Engineer: The target is a HAD family hydrolase from Synergistaceae: MIKLFAMDVDGTLTDGGIYMDGSGNELKRFDVQDGQGIALLLRSGVKVVFISGRYSAPTQQRGDNLKISRCINGTDDKLRDLRSLTAEWGITAAETAYAGDDTPDIECIKWSGVGFAVANAHPSVIACADYVTDRCGGRGAVRECADRIIRLNSGEDR

The starting nanobody, numbered sequentially rather than by an antibody scheme, is: QVQLVESGGGLVRTGGSLRLSCAASGSTSGIDAMKWYRQAPGLQREWIATIYVTGKVFYASSVEGRFTGSRENEETVYLYLNNLEPEDTAVYYCEVRFAGSTDDYWGQGTQVTVSS

The two are predicted to dock like this:
């Protein structure tokens, strides 16, 4: 049973676009279907976490709006922080799912019980994933991941 | 050390079927999932299916409905390839996953060739 879904933000929850105005303002686009998938997971008791290698105010705002369980916003070692968080919550690697799109995500994908690559991920990420989405990052890939986790946890015929 | 052996490949005609198998041996305690990939010449490896220790299976959309994955036991899985097309021609690889590890364990692959 999956108890935690952690995900990269730029390129996974977004399409990788970052809009900057040169005055310190930053905009990101998030997909509403992904938001619904996250909400369904949270309602089912699955913890949801953002893990981003760069600090971004829109990332924090999205996490706050969706009421996710934790936002790790600017880490230099995603696996270290993922392992630290799972230890804090008493969640095992086998109970963890992770979605990513680029090489900093590879170790989290391999370590987690369920590793997702989004459709437009770097080829090396696709090569190590347990499931490759049909939808692209920022375009419903995270919703697709959420639906798969819900199915894994349902255990209906068993 | 874990070792993986794929088998069951061969030459079949379009519309034919094959059963691939993957057997893990050695240090197999803690296997979380066994995965199937394929690689055609000049292309990147394509994920096909992931068979979890629970018996749950994920399929790539390209093969869903035609391919069926199953688990015989903790160390052995099958991939049933039905309604094969020439585009399914590839070397099929098995990989074993251990949750909480970042190590990769791959077999040598088994060739599937689909002729018209």
């Amino acid at each position: 049973m999956i108890k935690l879904f952690a995900m990269d933000v730029d390129g996974t929850l977004t399409d990788g676009g970052i809009y900057m105005d040169g005055s310190g303002n930053e905009l990101k686009r998030f997909d509403v279907q992904d938001g619904q998938g996250i909400a369904l997971l949270l309602r089912s008791g699955v913890k949801v976490v953002f893990i981003s290698g760069r600090y971004s105010a829109p990332t924090q705002q999205r996490g706050d709006n969706l009421k996710i369980s934790r936002c790790i916003n600017g880490t230099d070692d995603k696996l270290r922080d993922l392992r630290s968080l799972t230890a804090e919550w008493g969640i095992t690697a086998a109970e963890t799912a992770y979605a990513g799109d680029d090489t900093p995500d590879i170790e989290c994908i391999k370590w987690s019980g369920v590793g997702f690559a989004v459709a437009n991920a770097h080829p090396s990420v696709i090569a190590c994933a347990d499931y490759v989405t049909d939808r692209c990052g920022g375009r419903g890939a995270v919703r697709e991941c959420a639906d798969r986790i819900i199915r894994l946890n349902s255990g209906e015929d068993r | 050390q874990v070792q993986l052996v794929e088998s069951g490949g061969g030459l079949v005609r379009t519309g034919g079927s094959l059963r691939l198998s993957c057997a893990a041996s050695g240090s197999t305690s803690g296997i979380d999932a066994m995965k199937w990939y394929r690689q055609a010449p000049g292309l990147q490896r394509e994920w096909i299916a992931t068979i979890y220790v629970t018996g749950k299976v994920f399929y790539a959309s390209s093969v869903e409905g035609r391919f069926t994955g199953s688990r015989e036991n903790e160390e052995t899985v099958y991939l049933y390839l039905n309604n094969l097309e020439p585009e399914d021609t590839a070397v099929y690889y098995c990989e074993v996953r251990f949750a909480g590890s970042t190590d990769d364990y791959w077999g040598q692959g088994t060739q599937v060739t689909v002729s018209s």

Where does it sit?

Analyst: Against the target's loop around Ala129 to Tyr131 and the neighbouring helices, using all three CDRs and some framework. Every structure and binding effect here is computed, not measured. Each variant builds on the incumbent, the best design so far, and is compared with it.

Engineer: Would you keep the p.Tyr52Ser variant or drop it?

Analyst: Drop it; predicted binding suffers badly. In CDR2, Tyr52 rests against the target's Val114, and with serine no reliable pose emerges. Serine is probably too small and polar to cover that hydrophobic spot.

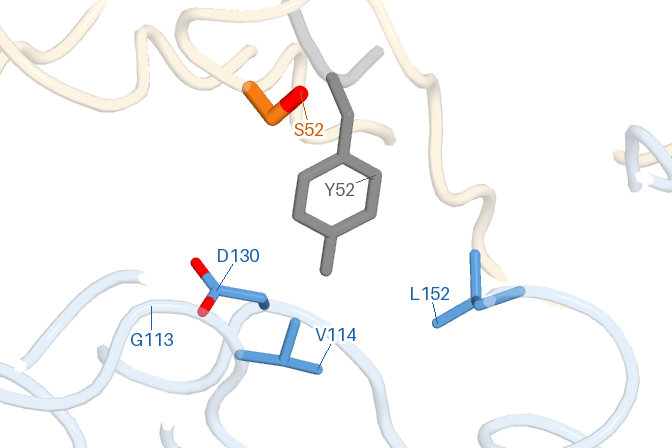
p.Tyr52Ser near target Val114 and Leu152, with the old side chain gray, the new one orange and target residues blue. Each close-up shows one of several predicted models, with close polar atoms joined by dashes; the text follows the consensus of the predictions, so the two can differ.

Engineer: Tag the p.Arg97Asn variant: better, worse or tie.

Analyst: Far worse, as modelled. Arg97 in CDR3 forms a salt bridge with target Asp130 and hydrogen-bonds to the backbone of Ile109, Lys110 and Ser112. Asparagine gives no dependable pose, perhaps because nothing in this design makes up for the lost reach and charge.

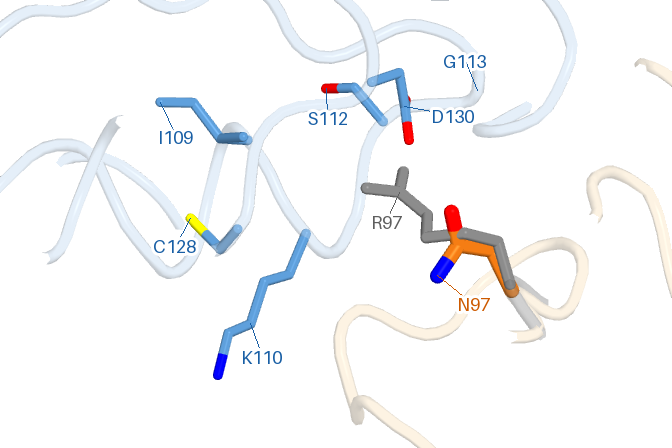
p.Arg97Asn overlaid on the earlier pose, near target Ile109, Lys110, Ser112 and Asp130.

Engineer: Briefly: p.Lys35Asp and binding?

Analyst: The prediction says it impairs it severely. Lys35 in CDR1 pairs with target Asp130 and hydrogen-bonds to the Cys128 and Ala129 backbone. The variant cannot be placed convincingly; two facing aspartates would likely repel.

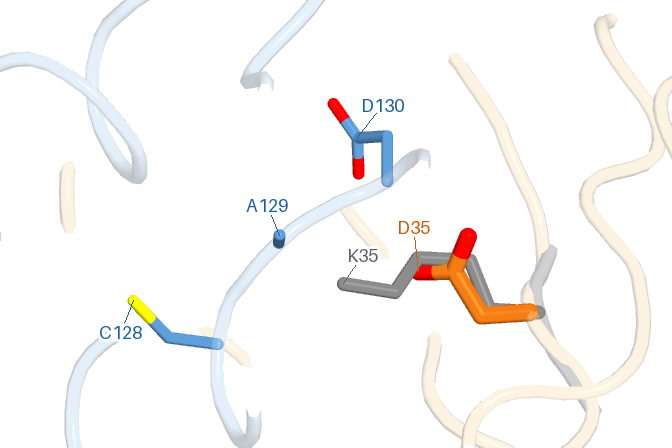
p.Lys35Asp overlaid on the earlier pose, near target Cys128, Ala129 and Asp130.

Engineer: Tighter or looser binding after p.Lys35Tyr + p.Tyr52Lys + p.Phe58Asn?

Analyst: Much looser, by prediction, with no trustworthy pose. The binder gives up Lys35's charge and two CDR2 rings, including Phe58, which lies against target Tyr131, Arg148 and Leu152. The blame can't be apportioned.

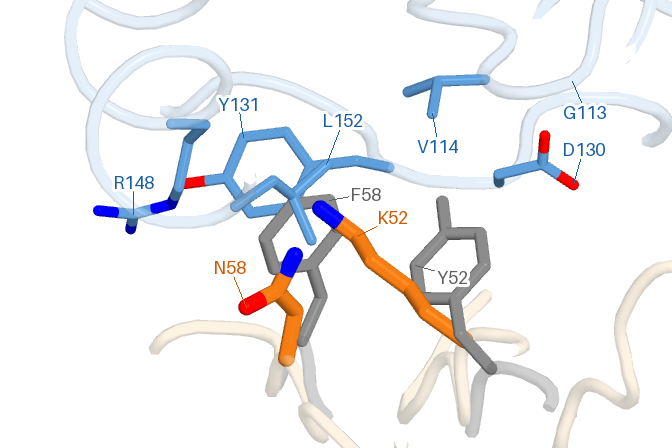
p.Tyr52Lys + p.Phe58Asn overlaid on the earlier pose, near target Val114, Tyr131, Arg148 and Leu152.

Engineer: True or false: p.Phe58Tyr + p.Tyr59Arg + p.Arg97Gln weakens binding.

Analyst: True, it is expected to be far weaker, and its placement is uncertain. Position 58 gains a hydroxyl, CDR2's Tyr59, which only grazes target Tyr131, turns positive, and Arg97 loses its charge. That last change might suffice, but none is isolated.

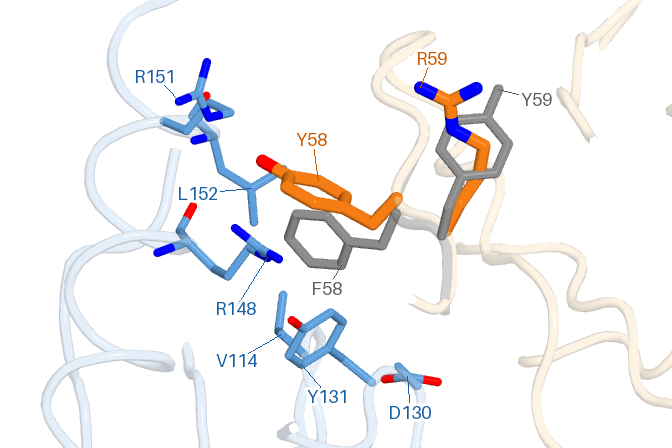
p.Phe58Tyr + p.Tyr59Arg overlaid on the earlier pose, near target Tyr131, Arg148 and Leu152.

Engineer: Is p.Tyr52Phe something I'd regret ordering?

Analyst: No, it improves predicted binding and becomes the incumbent. The ring keeps target Val114 and now touches Leu152 too. Shedding the hydroxyl plausibly suits these nonpolar neighbours.

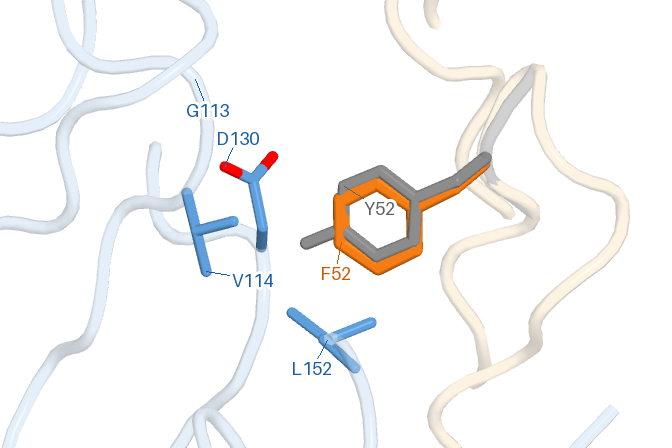
p.Tyr52Phe near target Val114 and Leu152.

Engineer: Keep p.Ala99Phe or drop it?

Analyst: Drop it; modelled binding suffers greatly. Ala99 in CDR3 nestles against target Ala93 and Ala94, while phenylalanine reaches only Ala94. The binder's Arg97 and Gly100 lose backbone hydrogen bonds to Lys110 and Trp111, and Phe52 loses Leu152. The bulk seems to push the loop out of place.

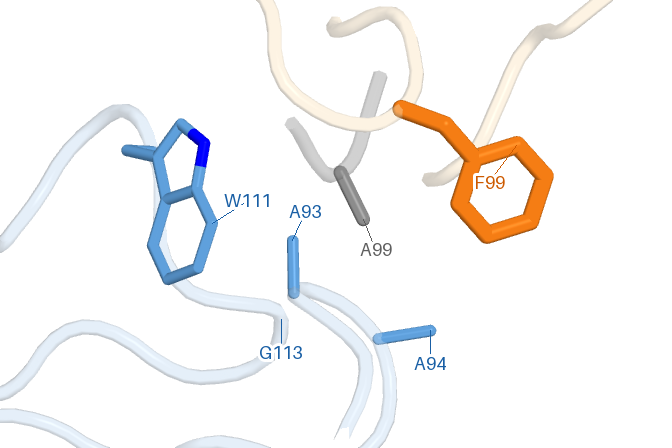
p.Ala99Phe near target Ala93, Ala94 and Trp111.

Engineer: Better, worse or tie for p.Phe58Thr?

Analyst: Much worse, as computed. Threonine retains target Tyr131 and hydrogen-bonds to the Asp130 backbone, but loses Arg148 and Leu152. Framework Tyr37 and Trp47 lose hydrogen bonds to the Ala129 and Asp130 backbone, and Phe52 trades Leu152 for Asp130. The large ring apparently keeps this face seated.

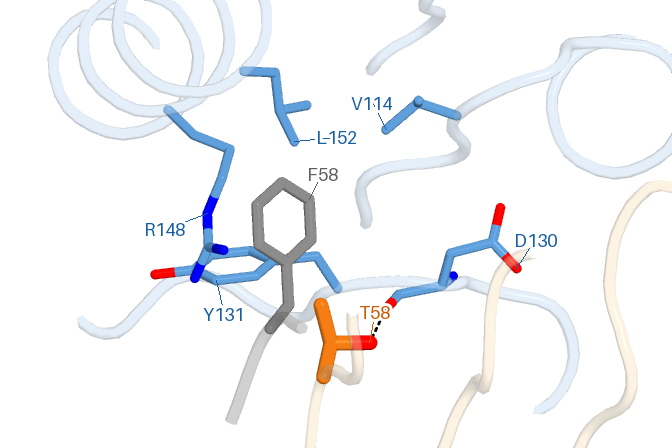
p.Phe58Thr near target Asp130, Tyr131, Arg148 and Leu152.

Engineer: Briefly: p.Thr102Val and binding?

Analyst: No real predicted effect, so the incumbent stays. Thr102 in CDR3 touches target Glu107, Lys110 and Trp111. The similarly shaped valine keeps the first two, suggesting the hydroxyl matters little.

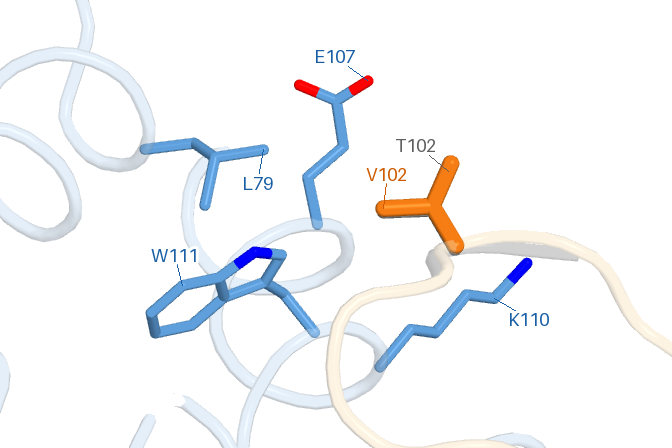
p.Thr102Val near target Glu107, Lys110 and Trp111.

Engineer: Tighter or looser after p.Asp32Asn?

Analyst: Tighter, in the prediction, and it becomes the incumbent. Asp32 in CDR1 only brushes target Gly113, whereas asparagine settles against it and hydrogen-bonds to its backbone. An amide can donate a hydrogen bond where a carboxylate cannot, which may explain the gain.

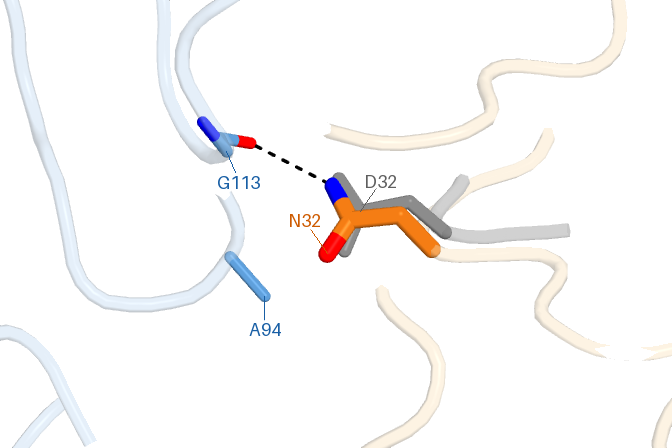
p.Asp32Asn near target Ala94 and Gly113.

Engineer: True or false: p.Thr102Ser makes a weaker binder.

Analyst: False; computed binding barely shifts, and Thr102 stays. Serine retains only target Lys110, so the contacts with Glu107 and Trp111 appear to contribute little.

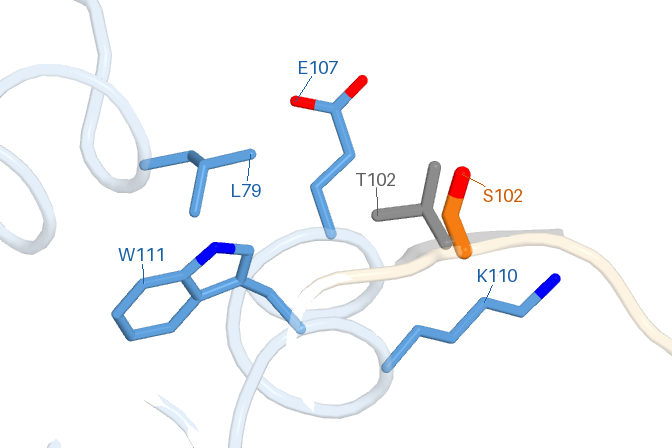
p.Thr102Ser near target Glu107, Lys110 and Trp111.

Engineer: Would I regret ordering p.Lys56Ala + p.Tyr59Glu + p.Arg97Asn?

Analyst: No, expected binding improves, and all three carry forward. In CDR2, Lys56 gives up a hydrogen bond to the target's Arg151 backbone and contact with Leu152; alanine touches Asp157 instead. Glu59 forms a salt bridge with target Arg158, where tyrosine merely skimmed Tyr131. The binder's Val57 now meets Arg158 and bonds backbone to backbone with Asp157. Framework Gln44 regains target Pro123, while Phe52 loses Leu152.

Asn97 keeps only the backbone hydrogen bond to target Lys110, losing Ser112, Gly113 and Asp130. That mutation fared very poorly alone in the starting design. The new hold on the target's C-terminal tail may compensate, but no single mutation can claim the gain.

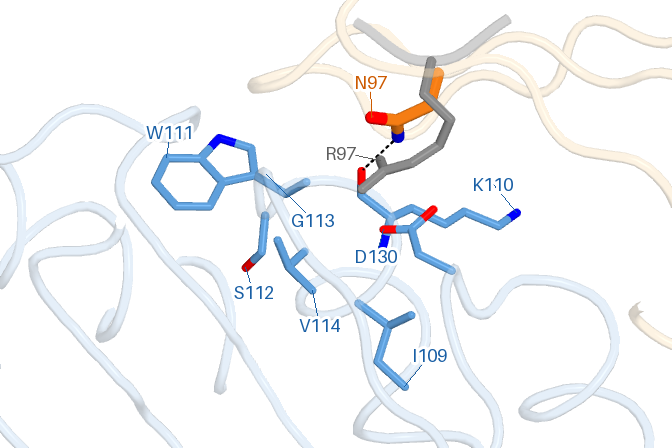
p.Arg97Asn near target Lys110, Ser112, Gly113 and Asp130.

Engineer: Keep or drop p.Val57Tyr + p.Phe58Ser + p.Thr102Ile?

Analyst: Drop it; predicted binding falls sharply. Tyr57 loses valine's hold on target Asp157 and Arg158, while Ile102 preserves threonine's contacts. Ser58 mimics Thr58, bonding to the Asp130 backbone but abandoning Arg148 and Leu152, and Tyr37 and Trp47 again lose hydrogen bonds. That echo points to position 58, though 57 may share the blame.

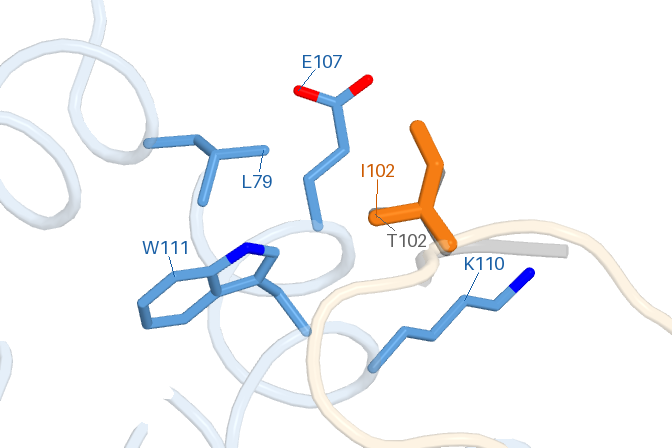
p.Thr102Ile near target Glu107, Lys110 and Trp111.

Engineer: Tag p.Thr50Asn + p.Phe58Ile + p.Ala99Ile: better, worse or tie.

Analyst: Far worse in the modelling, with no credible pose. Thr50 in CDR2 touches target Asp130 and hydrogen-bonds to its backbone. This variant replaces it, removes the ring at 58 and enlarges 99; any of these could be responsible.

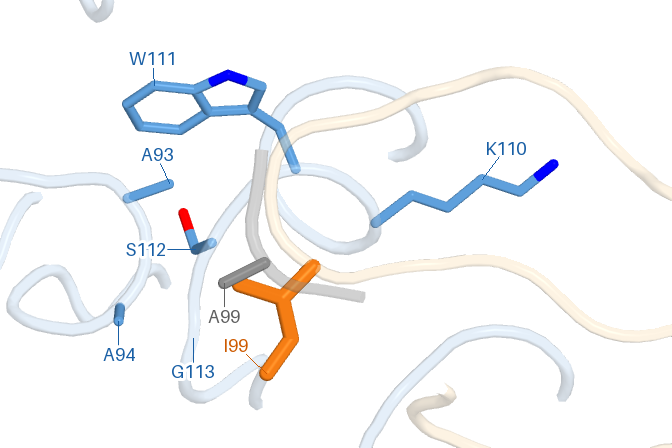
p.Ala99Ile overlaid with target residues Ala93, Ala94 and Trp111.

Engineer: Briefly: p.Asn32Ser + p.Thr50His + p.Thr102Gln and binding?

Analyst: It is predicted to impair it heavily, leaving the pose unresolved. Serine may not reach target Gly113, and histidine may crowd Asp130. Position 102 tolerates valine and serine, so I suspect the other two, though glutamine isn't cleared.

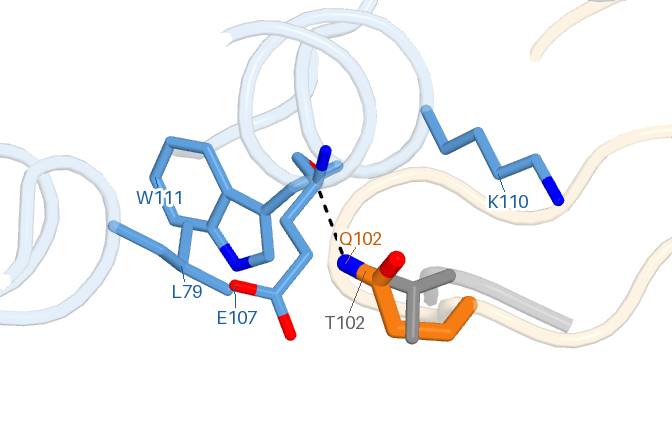
p.Thr102Gln with target residues Glu107, Lys110 and Trp111.

Engineer: Which design is best overall?

Analyst: The one carrying p.Asp32Asn + p.Tyr52Phe + p.Lys56Ala + p.Tyr59Glu + p.Arg97Asn. It is predicted to bind far better than the start, with a confidently modelled interface: QVQLVESGGGLVRTGGSLRLSCAASGSTSGINAMKWYRQAPGLQREWIATIFVTGAVFEASSVEGRFTGSRENEETVYLYLNNLEPEDTAVYYCEVNFAGSTDDYWGQGTQVTVSS

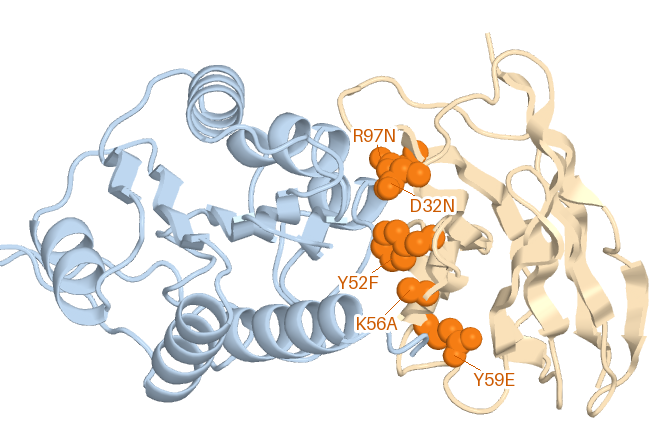
The final complex, with the target pale blue, the binder pale orange and side chains that differ from the start as orange spheres.

Engineer: What does this target want from a binder?

Analyst: The predictions favor a firm hold on its Ala127 to Val132 stretch: positive Lys35 opposite Asp130, with Tyr37, Trp47 and Thr50 hydrogen-bonding to the backbone. They favor phenylalanine at binder position 52 over Val114, and at 58 against Tyr131, Arg148 and Leu152. Position 32 suits a neutral amide facing Gly113, 99 suits a small side chain, and 102 accepts threonine, valine or serine. Ala56, Glu59 and Asn97 are favored as a set, with Val57 and Glu59 engaging the target's tail.

Avoid negative charge at 35, small polar residues at 52 or 58, bulk at 99, and removing Arg97 without compensating contacts.